Biochemist: The target is a phage tail protein from Halomonas, possibly one domain of it: MKTSSLRYMLLGGPLMSVALLAVPYAQASCSPDSYLGSVCSTAAPYCPVDTMEAAGQQLAISEYSALYSLLGTQYGGNGTTVFSLPDMRGRSPVGAGQGPGLTNVPRGSKRGSESVTLTTPQLPSHSHALRAVDGDGSIKARSGALLANPIGELRGQEIKATGYVPGSSSSSRVTLSIESVGETGNHQPVSTLPPQTSLRYCITVNGVYPPKP
The starting design is a 75-residue minibinder: SNMIKALNKLAYLMILLGGKLGLEKGYEYTFEEFYKIIMKVVPEKYKDEVKEIYEEFKDDPKFNLQLRRIIGHLQ

Predicted complex (target, then binder):
């Protein structure tokens, strides 16, 4: 019977504790243990188990009652048998509520558009110069003609006329027919889409029920 | 998992029964207290399932924590 057994126990202890320190990454997207109703994104071609793609699909309240207690019908559904998930397809998330100096954004609302068709009041103030040549007129009005100094004829003689006043004139202004200047543009929509890369959004449908503050 | 299904079932019955449960707002119910209350009002067709859920999970600390959160939100 003897004491030699105590020495080898001391040699084994210190080496075992050093090997457990290396944890290089947090892996924290679309976790199966996340709070119920959490939204995450992935580049993978599917949402992991206990999540679903946030694609606006209807779920039975009887099967997802805990999730329903958090979402209600904010994203759709009848509130008796079905409710809907958020539809993130083609949408960027935005914080709900009202930040200072900003429009209120109710939870579950959808807004924005992929394009806009501009209306006349949305154009910047602009003008187009009307131009003439400083030379005697020689032709009647026709396609591609330029305004020129008016010329008349009286008793076989050419008469030069003045059809202009100085820009400093105080005489009344009138507006010519709208037909005098042709239209351009055809109301083509302008894209509002930024450069983007699509990911898949997933919502936790089975998870930890979040505590209320 | 069986825990998630059980939590959803109890949440469904709370939604279905609504005010018939008579839960006091702000009171933190234990699972045993909640079980006694719901068994008084739940339709007969659900009683065996509720009893099975109680017996399986009454001593599960994760289940009890999550159920307390659901009751607190729904009451």
């Amino acid at each position: 019977m003897k004491t030699s057994s105590l020495r080898y126990m001391l040699l084994g202890g210190p080496l075992m504790s050093v090997a457990l320190l290396a944890v290089p990454y947090a892996q924290a997207s679309c976790s199966p243990d996340s709070y119920l109703g959490s939204v995450c994104s992935t580049a993978a071609p599917y949402c992991p188990v206990d999540t679903m793609e946030a694609a606006g699909q209807q779920l039975a309240i009887s099967e997802y009652s805990a999730l329903y207690s958090l979402l209600g019908t904010q994203y759709g559904g009848n509130g008796t048998t079905v409710f809907s998930l958020p539809d993130m397809r083609g949408r960027s998330p935005v914080g709900a509520g009202q930040g200072p100096g900003l429009t209120n954004v109710p939870r579950g609302s959808k807004r924005g558009s992929e394009s806009v068709t501009l209306t006349t009041p949305q154009l910047p103030s602009h003008s187009h110069a009307l131009r003439a040549v400083d030379g005697d007129g020689s032709i009647k009005a026709r396609s591609g003609a330029l305004l020129a100094n008016p010329i008349g004829e009286l008793r076989g003689q050419e008469i030069k006329a003045t059809g202009y006043v100085p820009g400093s004139s105080s005489s009344s202004r009138v507006t010519l027919s709208i037909e005098s200047v042709g239209e351009t543009g055809n109301h083509q929509p302008v894209s509002t889409l930024p450069p983007q890369t699509s990911l898949r959004y997933c919502i936790t449908v089975n998870g930890v029920y979040p505590p209320k503050p | 998992s069986n825990m998630i299904k059980a939590l959803n079932k109890l949440a469904y019955l709370m939604i279905l029964l609504g005010g018939k449960l008579g839960l006091e707002k702000g009171y933190e119910y234990t699972f045993e207290e909640f079980y006694k209350i719901i068994m008084k009002v739940v339709p007969e067709k659900y009683k065996d399932e509720v009893k099975e859920i109680y017996e399986e999970f009454k001593d599960d600390p994760k289940f009890n924590l999550q159920l307390r959160r659901i009751i607190g939100h729904l009451q």
Where do the two meet?

Structural biologist: The binder uses two of its helices, the first and the fourth. They face a target helical stretch running from I61 to L70 and a loop from N206 to P213. On helix 1, I4 lies against N206, N8 hydrogen-bonds through its side chain to the backbone of S65 and A66, and A11, Y12 and I15 cover S62, S65 and Y68. On helix 4, Q66, R69, I70 and H73 gather around Y209, and L74 sits by S69. All of this is computed: the structures are models, and a structure prediction model's judgement of the interface, not a laboratory assay, decides how each variant fares.

Biochemist: Start with helix 4. In Q66D, the old glutamine touches V208 and its side chain hydrogen-bonds to the backbone of Y209. What does aspartate do?

Structural biologist: It is predicted to weaken binding by a wide margin, so the starting design stays the parent. The model settles on no trustworthy placement, leaving no new contacts to read. Aspartate is shorter and negatively charged, which may cost it the glutamine's reach.

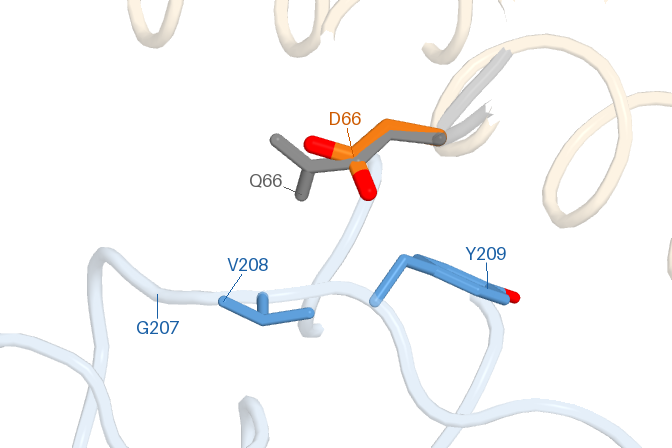
Q66D laid onto the earlier design's pose, near target G207, V208 and Y209; old side chain gray, new one orange, target residues blue. The close-ups each come from a single predicted structure, whose polar contacts are dashed; the text follows the consensus of the predictions, so the two can differ.

Biochemist: Now helix 1, with I4L. The isoleucine rests on N206. Does leucine serve as well?

Structural biologist: The variant ranks worse than the parent, which is kept. Again the predicted pose is too uncertain to interpret. The two side chains are equally greasy and differ only in shape, so the contacts offer no real explanation.

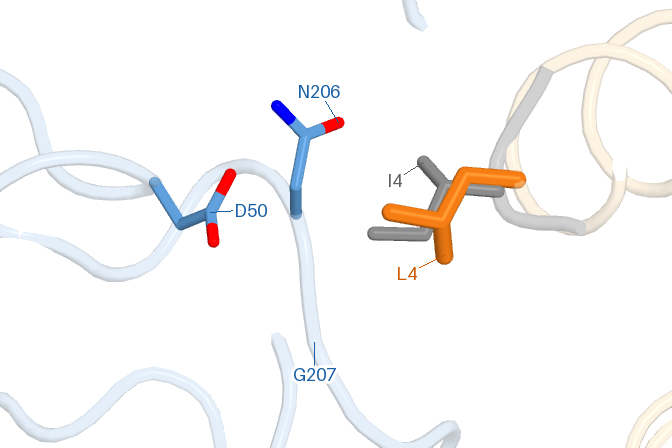
Close-up of I4L, with target residues D50, N206 and G207.

Biochemist: Next is R69M on helix 4. That arginine hydrogen-bonds to the backbone of Y209 and lies against Y209 and P211. And methionine?

Structural biologist: The modelled interaction gets much weaker, and the parent is unchanged. There is no reliable pose here either. Methionine can offer greasy contact but cannot replace the arginine's side-chain hydrogen bond, which is a likely part of the loss.

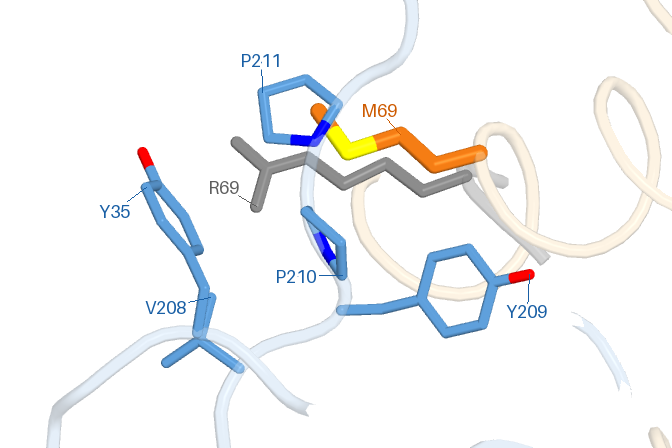
Close-up of R69M, with target residues Y35, V208, Y209, P210 and P211.

Biochemist: Consider A11T, in the middle of helix 1's contact face. The alanine touches S65 only.

Structural biologist: Predicted affinity is higher, and this variant becomes the parent. T11 reaches both S65 and A66. Nearby, N8 gains a hydrogen bond from its own backbone to S65, and Y12 now touches I61. Threonine's slightly larger side chain probably fills space that alanine leaves open.

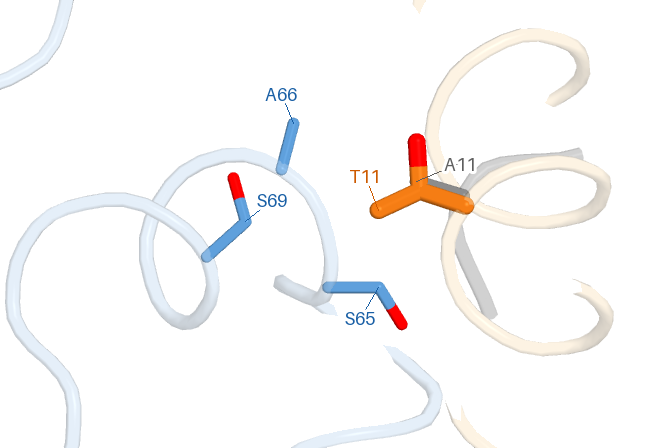
Close-up of A11T, with target residues S65, A66 and S69.

Biochemist: G72H puts a side chain where helix 4 has none. The glycine makes no steady contact with the target. What happens?

Structural biologist: The swap is predicted to strengthen binding, so the parent now carries T11 and H72. The histidine lies against K212. The simplest inference is size: a ring can cover a loop residue that glycine cannot reach.

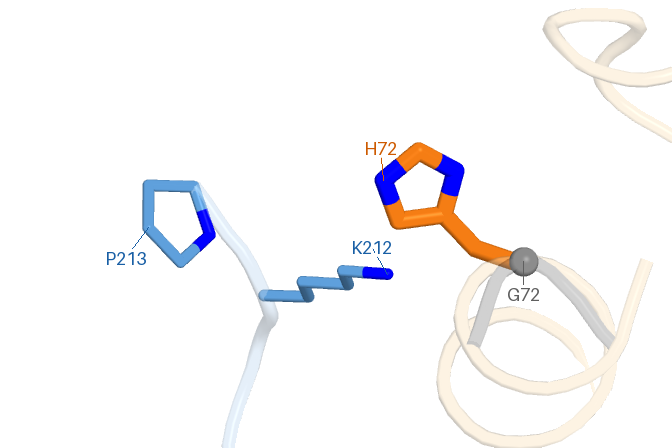
Close-up of G72H, with target residues K212 and P213.

Biochemist: Two residues along, L74R replaces a leucine that sits against S69, near the end of the chain.

Structural biologist: This one ranks worse, and the parent stands. R74 finds no steady partner on the target, although neighbouring H73 picks up a contact with L70. Trading a compact greasy side chain for a long charged one seems to give up the S69 contact without a replacement.

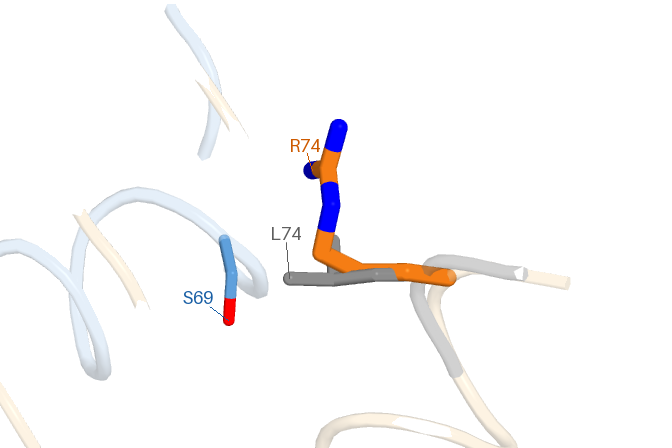
Close-up of L74R, with target residue S69.

Biochemist: Back to helix 1 for N8L. In the current parent, what is N8 doing?

Structural biologist: Its side chain hydrogen-bonds to the backbone of E63, S65 and A66 and touches Y64, while its own backbone hydrogen-bonds to S65. With leucine there, the modelled interaction becomes far weaker, and the parent is retained. No dependable pose emerges. Leucine's side chain cannot hydrogen-bond at all, which probably matters beside so much exposed backbone.

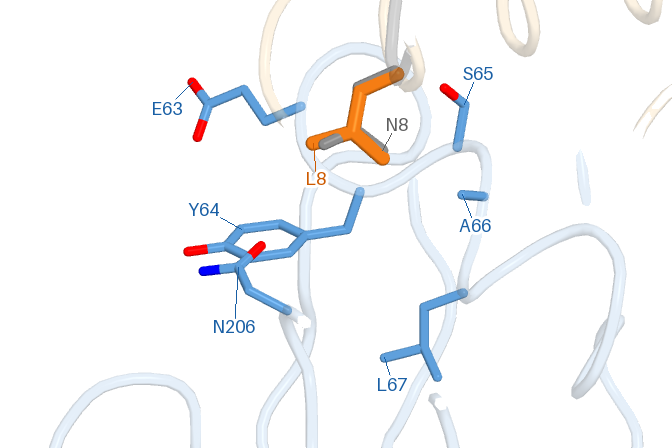
N8L laid onto the earlier design's pose, near target E63, Y64, S65, A66, L67 and N206.

Biochemist: N8T tries the same position with a polar side chain, against the same asparagine contacts.

Structural biologist: Predicted affinity is much lower, and the parent does not change. T8 touches E63 and keeps the hydrogen bond from its backbone to S65, and I15 gains contact with S65. The side-chain hydrogen bonds are gone, though. Threonine is polar but shorter than asparagine and lacks its amide, so it may not reach the same partners.

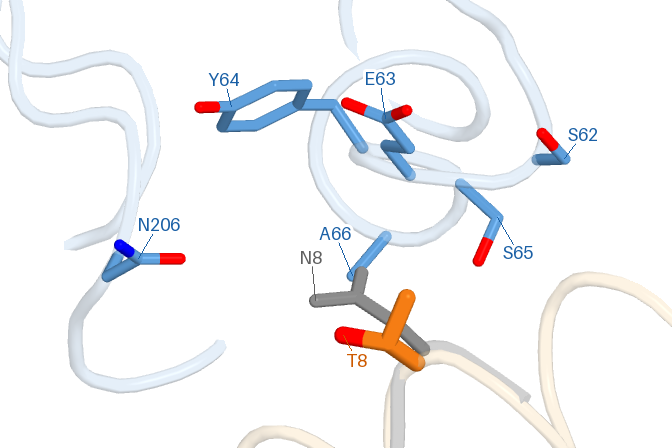
Close-up of N8T, with target residues S62, E63, Y64, S65, A66 and N206.

Biochemist: Return to Q66 with Q66H. In this parent, the glutamine's contact is its side-chain hydrogen bond to the backbone of Y209.

Structural biologist: The variant ranks far worse, so the glutamine stays. Yet H66 keeps that hydrogen bond and adds contact with V208. On contacts alone it should look fine, so they do not explain this result.

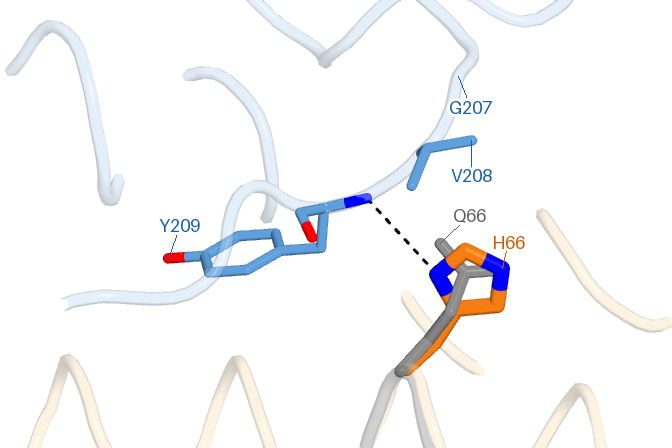
Close-up of Q66H, with target residues G207, V208 and Y209.

Biochemist: I4K places a positive charge near the acidic D50. The isoleucine still touches N206. Does the charge help?

Structural biologist: It is predicted to weaken binding, and the parent holds. K4 does form a salt bridge with D50 and still touches N206. One possible reason is that the new charge pair does not repay the greasy surface lost, but the contacts alone do not settle it.

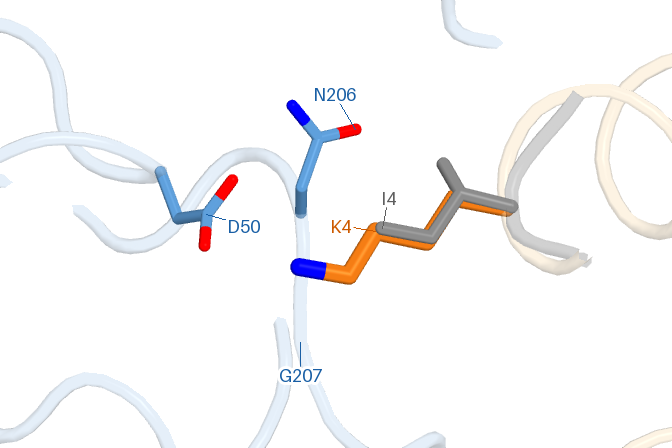
Close-up of I4K, with target residues D50, N206 and G207.

Biochemist: What about Q66R, a longer, positively charged side chain in place of the glutamine that bonds to Y209's backbone?

Structural biologist: The modelled interaction weakens greatly, and the parent remains. No placement is predicted with confidence. Arginine can hydrogen-bond too, so its greater length or its charge may be what fits poorly.

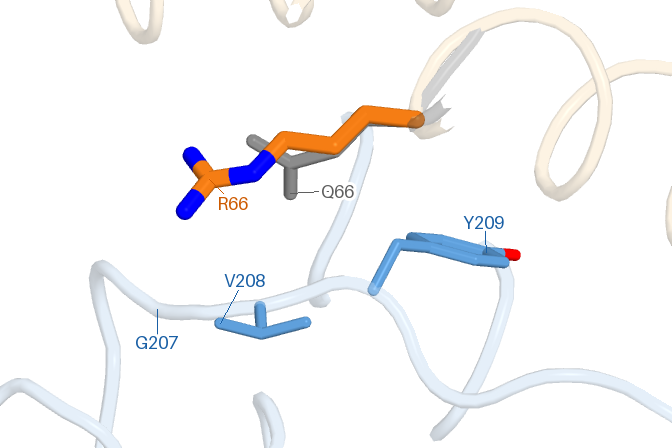
Q66R laid onto the earlier design's pose, near target G207, V208 and Y209.

Biochemist: Position 4 again, with I4Y: an aromatic ring replaces the isoleucine on N206.

Structural biologist: Here the variant ranks better and becomes the new parent, with Y4, T11 and H72 together. The tyrosine touches both N206 and G207. Its broad, flat ring likely covers more of this loop than isoleucine does.

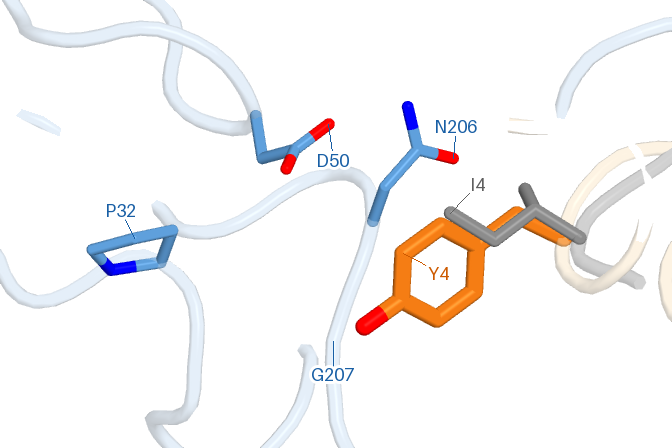
Close-up of I4Y, with target residues P32, D50, N206 and G207.

Biochemist: R69L revisits the arginine that hydrogen-bonds to Y209's backbone and lies on Y209 and P211. Can leucine hold that spot?

Structural biologist: Not as well: predicted affinity is lower, and the arginine is kept. L69 still covers Y209 and P211, and Q66 gains contact with V208, but H73 loses K212. The missing side-chain hydrogen bond is the likeliest cost, since the greasy contact survives.

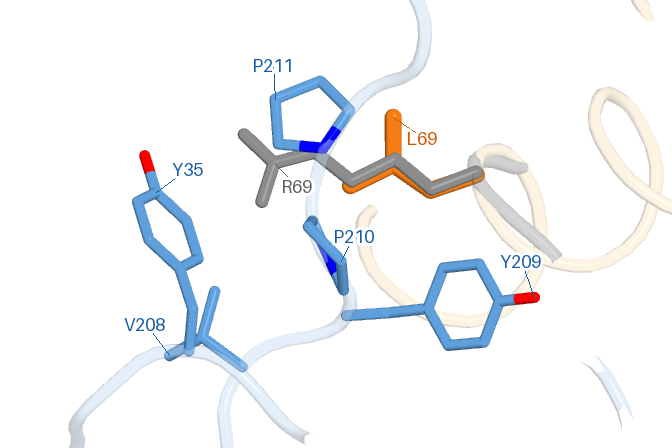
Close-up of R69L, with target residues Y35, V208, Y209, P210 and P211.

Biochemist: On helix 1, I15S swaps the isoleucine that rests on Y68 for a small polar residue.

Structural biologist: That is predicted to weaken binding, leaving the parent in place. S15 has no steady contact with the target, and Y12 lets go of I61. Serine is probably too small and too polar to cover Y68's ring.

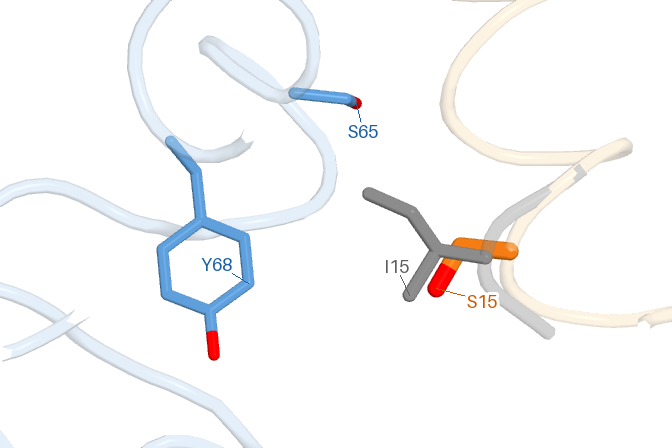
Close-up of I15S, with target residues S65 and Y68.

Biochemist: L74N goes back to the leucine against S69, this time with a neutral polar side chain.

Structural biologist: It comes out about level with the parent, which is not replaced. N74 hydrogen-bonds to Y209, and H73 gains contact with L70. That new bond may offset the loss of leucine's contact with S69.

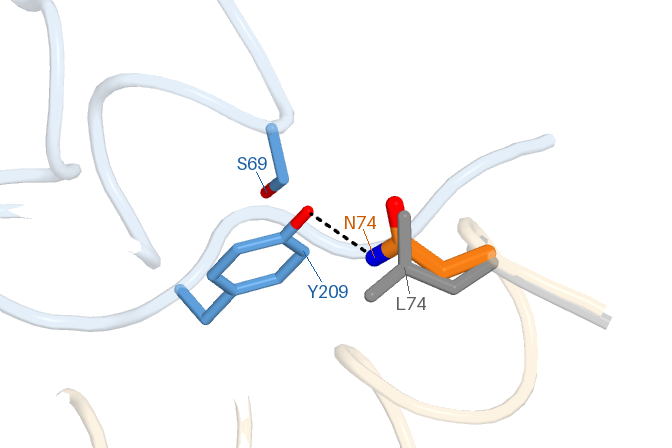
Close-up of L74N, with target residues S69 and Y209.

Biochemist: N8D makes a small change in size but adds a negative charge. The asparagine bonds to the backbone of E63, S65 and A66, touches E63 and Y64, and also bonds to S65 through its own backbone.

Structural biologist: The prediction barely separates the two, so the parent stays. D8 keeps its side-chain hydrogen bonds to the backbone of S65 and A66 and its contact with Y64, but loses E63. Backbone hydrogen bonds to S65 from positions 8 and 12 disappear, as does Y12's contact with I61, while Q66 gains V208. Keeping the S65 and A66 bonds may be what preserves the ranking.

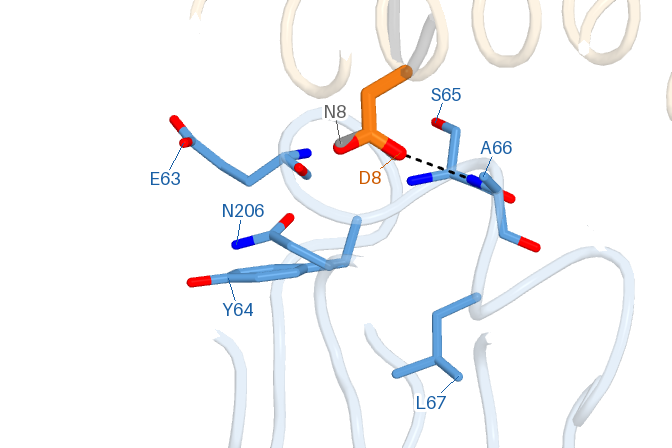
Close-up of N8D, with target residues E63, Y64, S65, A66, L67 and N206.

Biochemist: And I15V, which merely trims the isoleucine on Y68?

Structural biologist: Even so, it ranks worse, and the parent is unchanged. V15 makes only marginal contact with Y68. Valine is one carbon smaller, which probably leaves the ring less well covered.

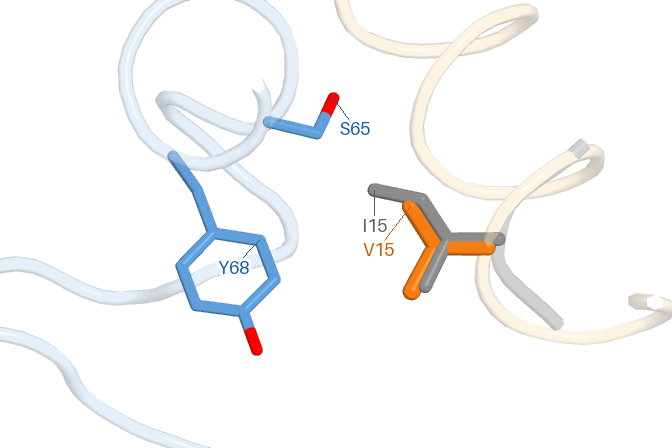
Close-up of I15V, with target residues S65 and Y68.

Biochemist: So which design comes out best overall?

Structural biologist: The parent carrying I4Y, A11T and G72H. Its modelled interaction is far stronger than the starting design's, and its interface is predicted with confidence. Whether it really binds is unknown.
Final design: SNMYKALNKLTYLMILLGGKLGLEKGYEYTFEEFYKIIMKVVPEKYKDEVKEIYEEFKDDPKFNLQLRRIIHHLQ

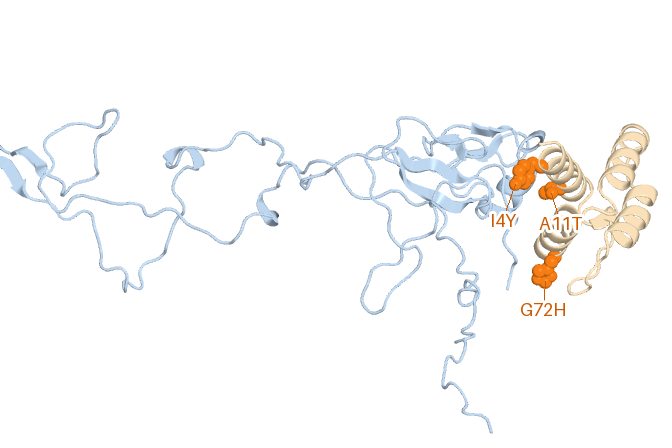
The whole final complex, target pale blue and binder pale orange, with side chains that differ from the start as orange spheres.

Biochemist: What does this target want from a binder, then?

Structural biologist: The predictions favor a polar side chain at position 8 that can hydrogen-bond to the backbone around S65 and A66. Asparagine and aspartate rank alike, while threonine and leucine fall far behind. At 66 they favor glutamine over aspartate, histidine and arginine, though the histidine result shows that keeping the bond to Y209 is not enough. At 69 they favor arginine, which combines that kind of bond with cover over Y209 and P211; leucine and methionine supply only grease.

Elsewhere, size and shape count. Position 15 favors a full-sized greasy residue against Y68, so avoid trimming it. Position 4 favors tyrosine's ring on N206 and G207, over isoleucine, leucine or lysine. Position 11 favors threonine over alanine beside S65 and A66, and position 72 favors histidine over bare glycine near K212. Position 74 tolerates leucine or asparagine, but arginine ranks worse there. Be wary, too, of adding charge for its own sake: lysine at 4 gains a salt bridge and still loses ground in the predictions.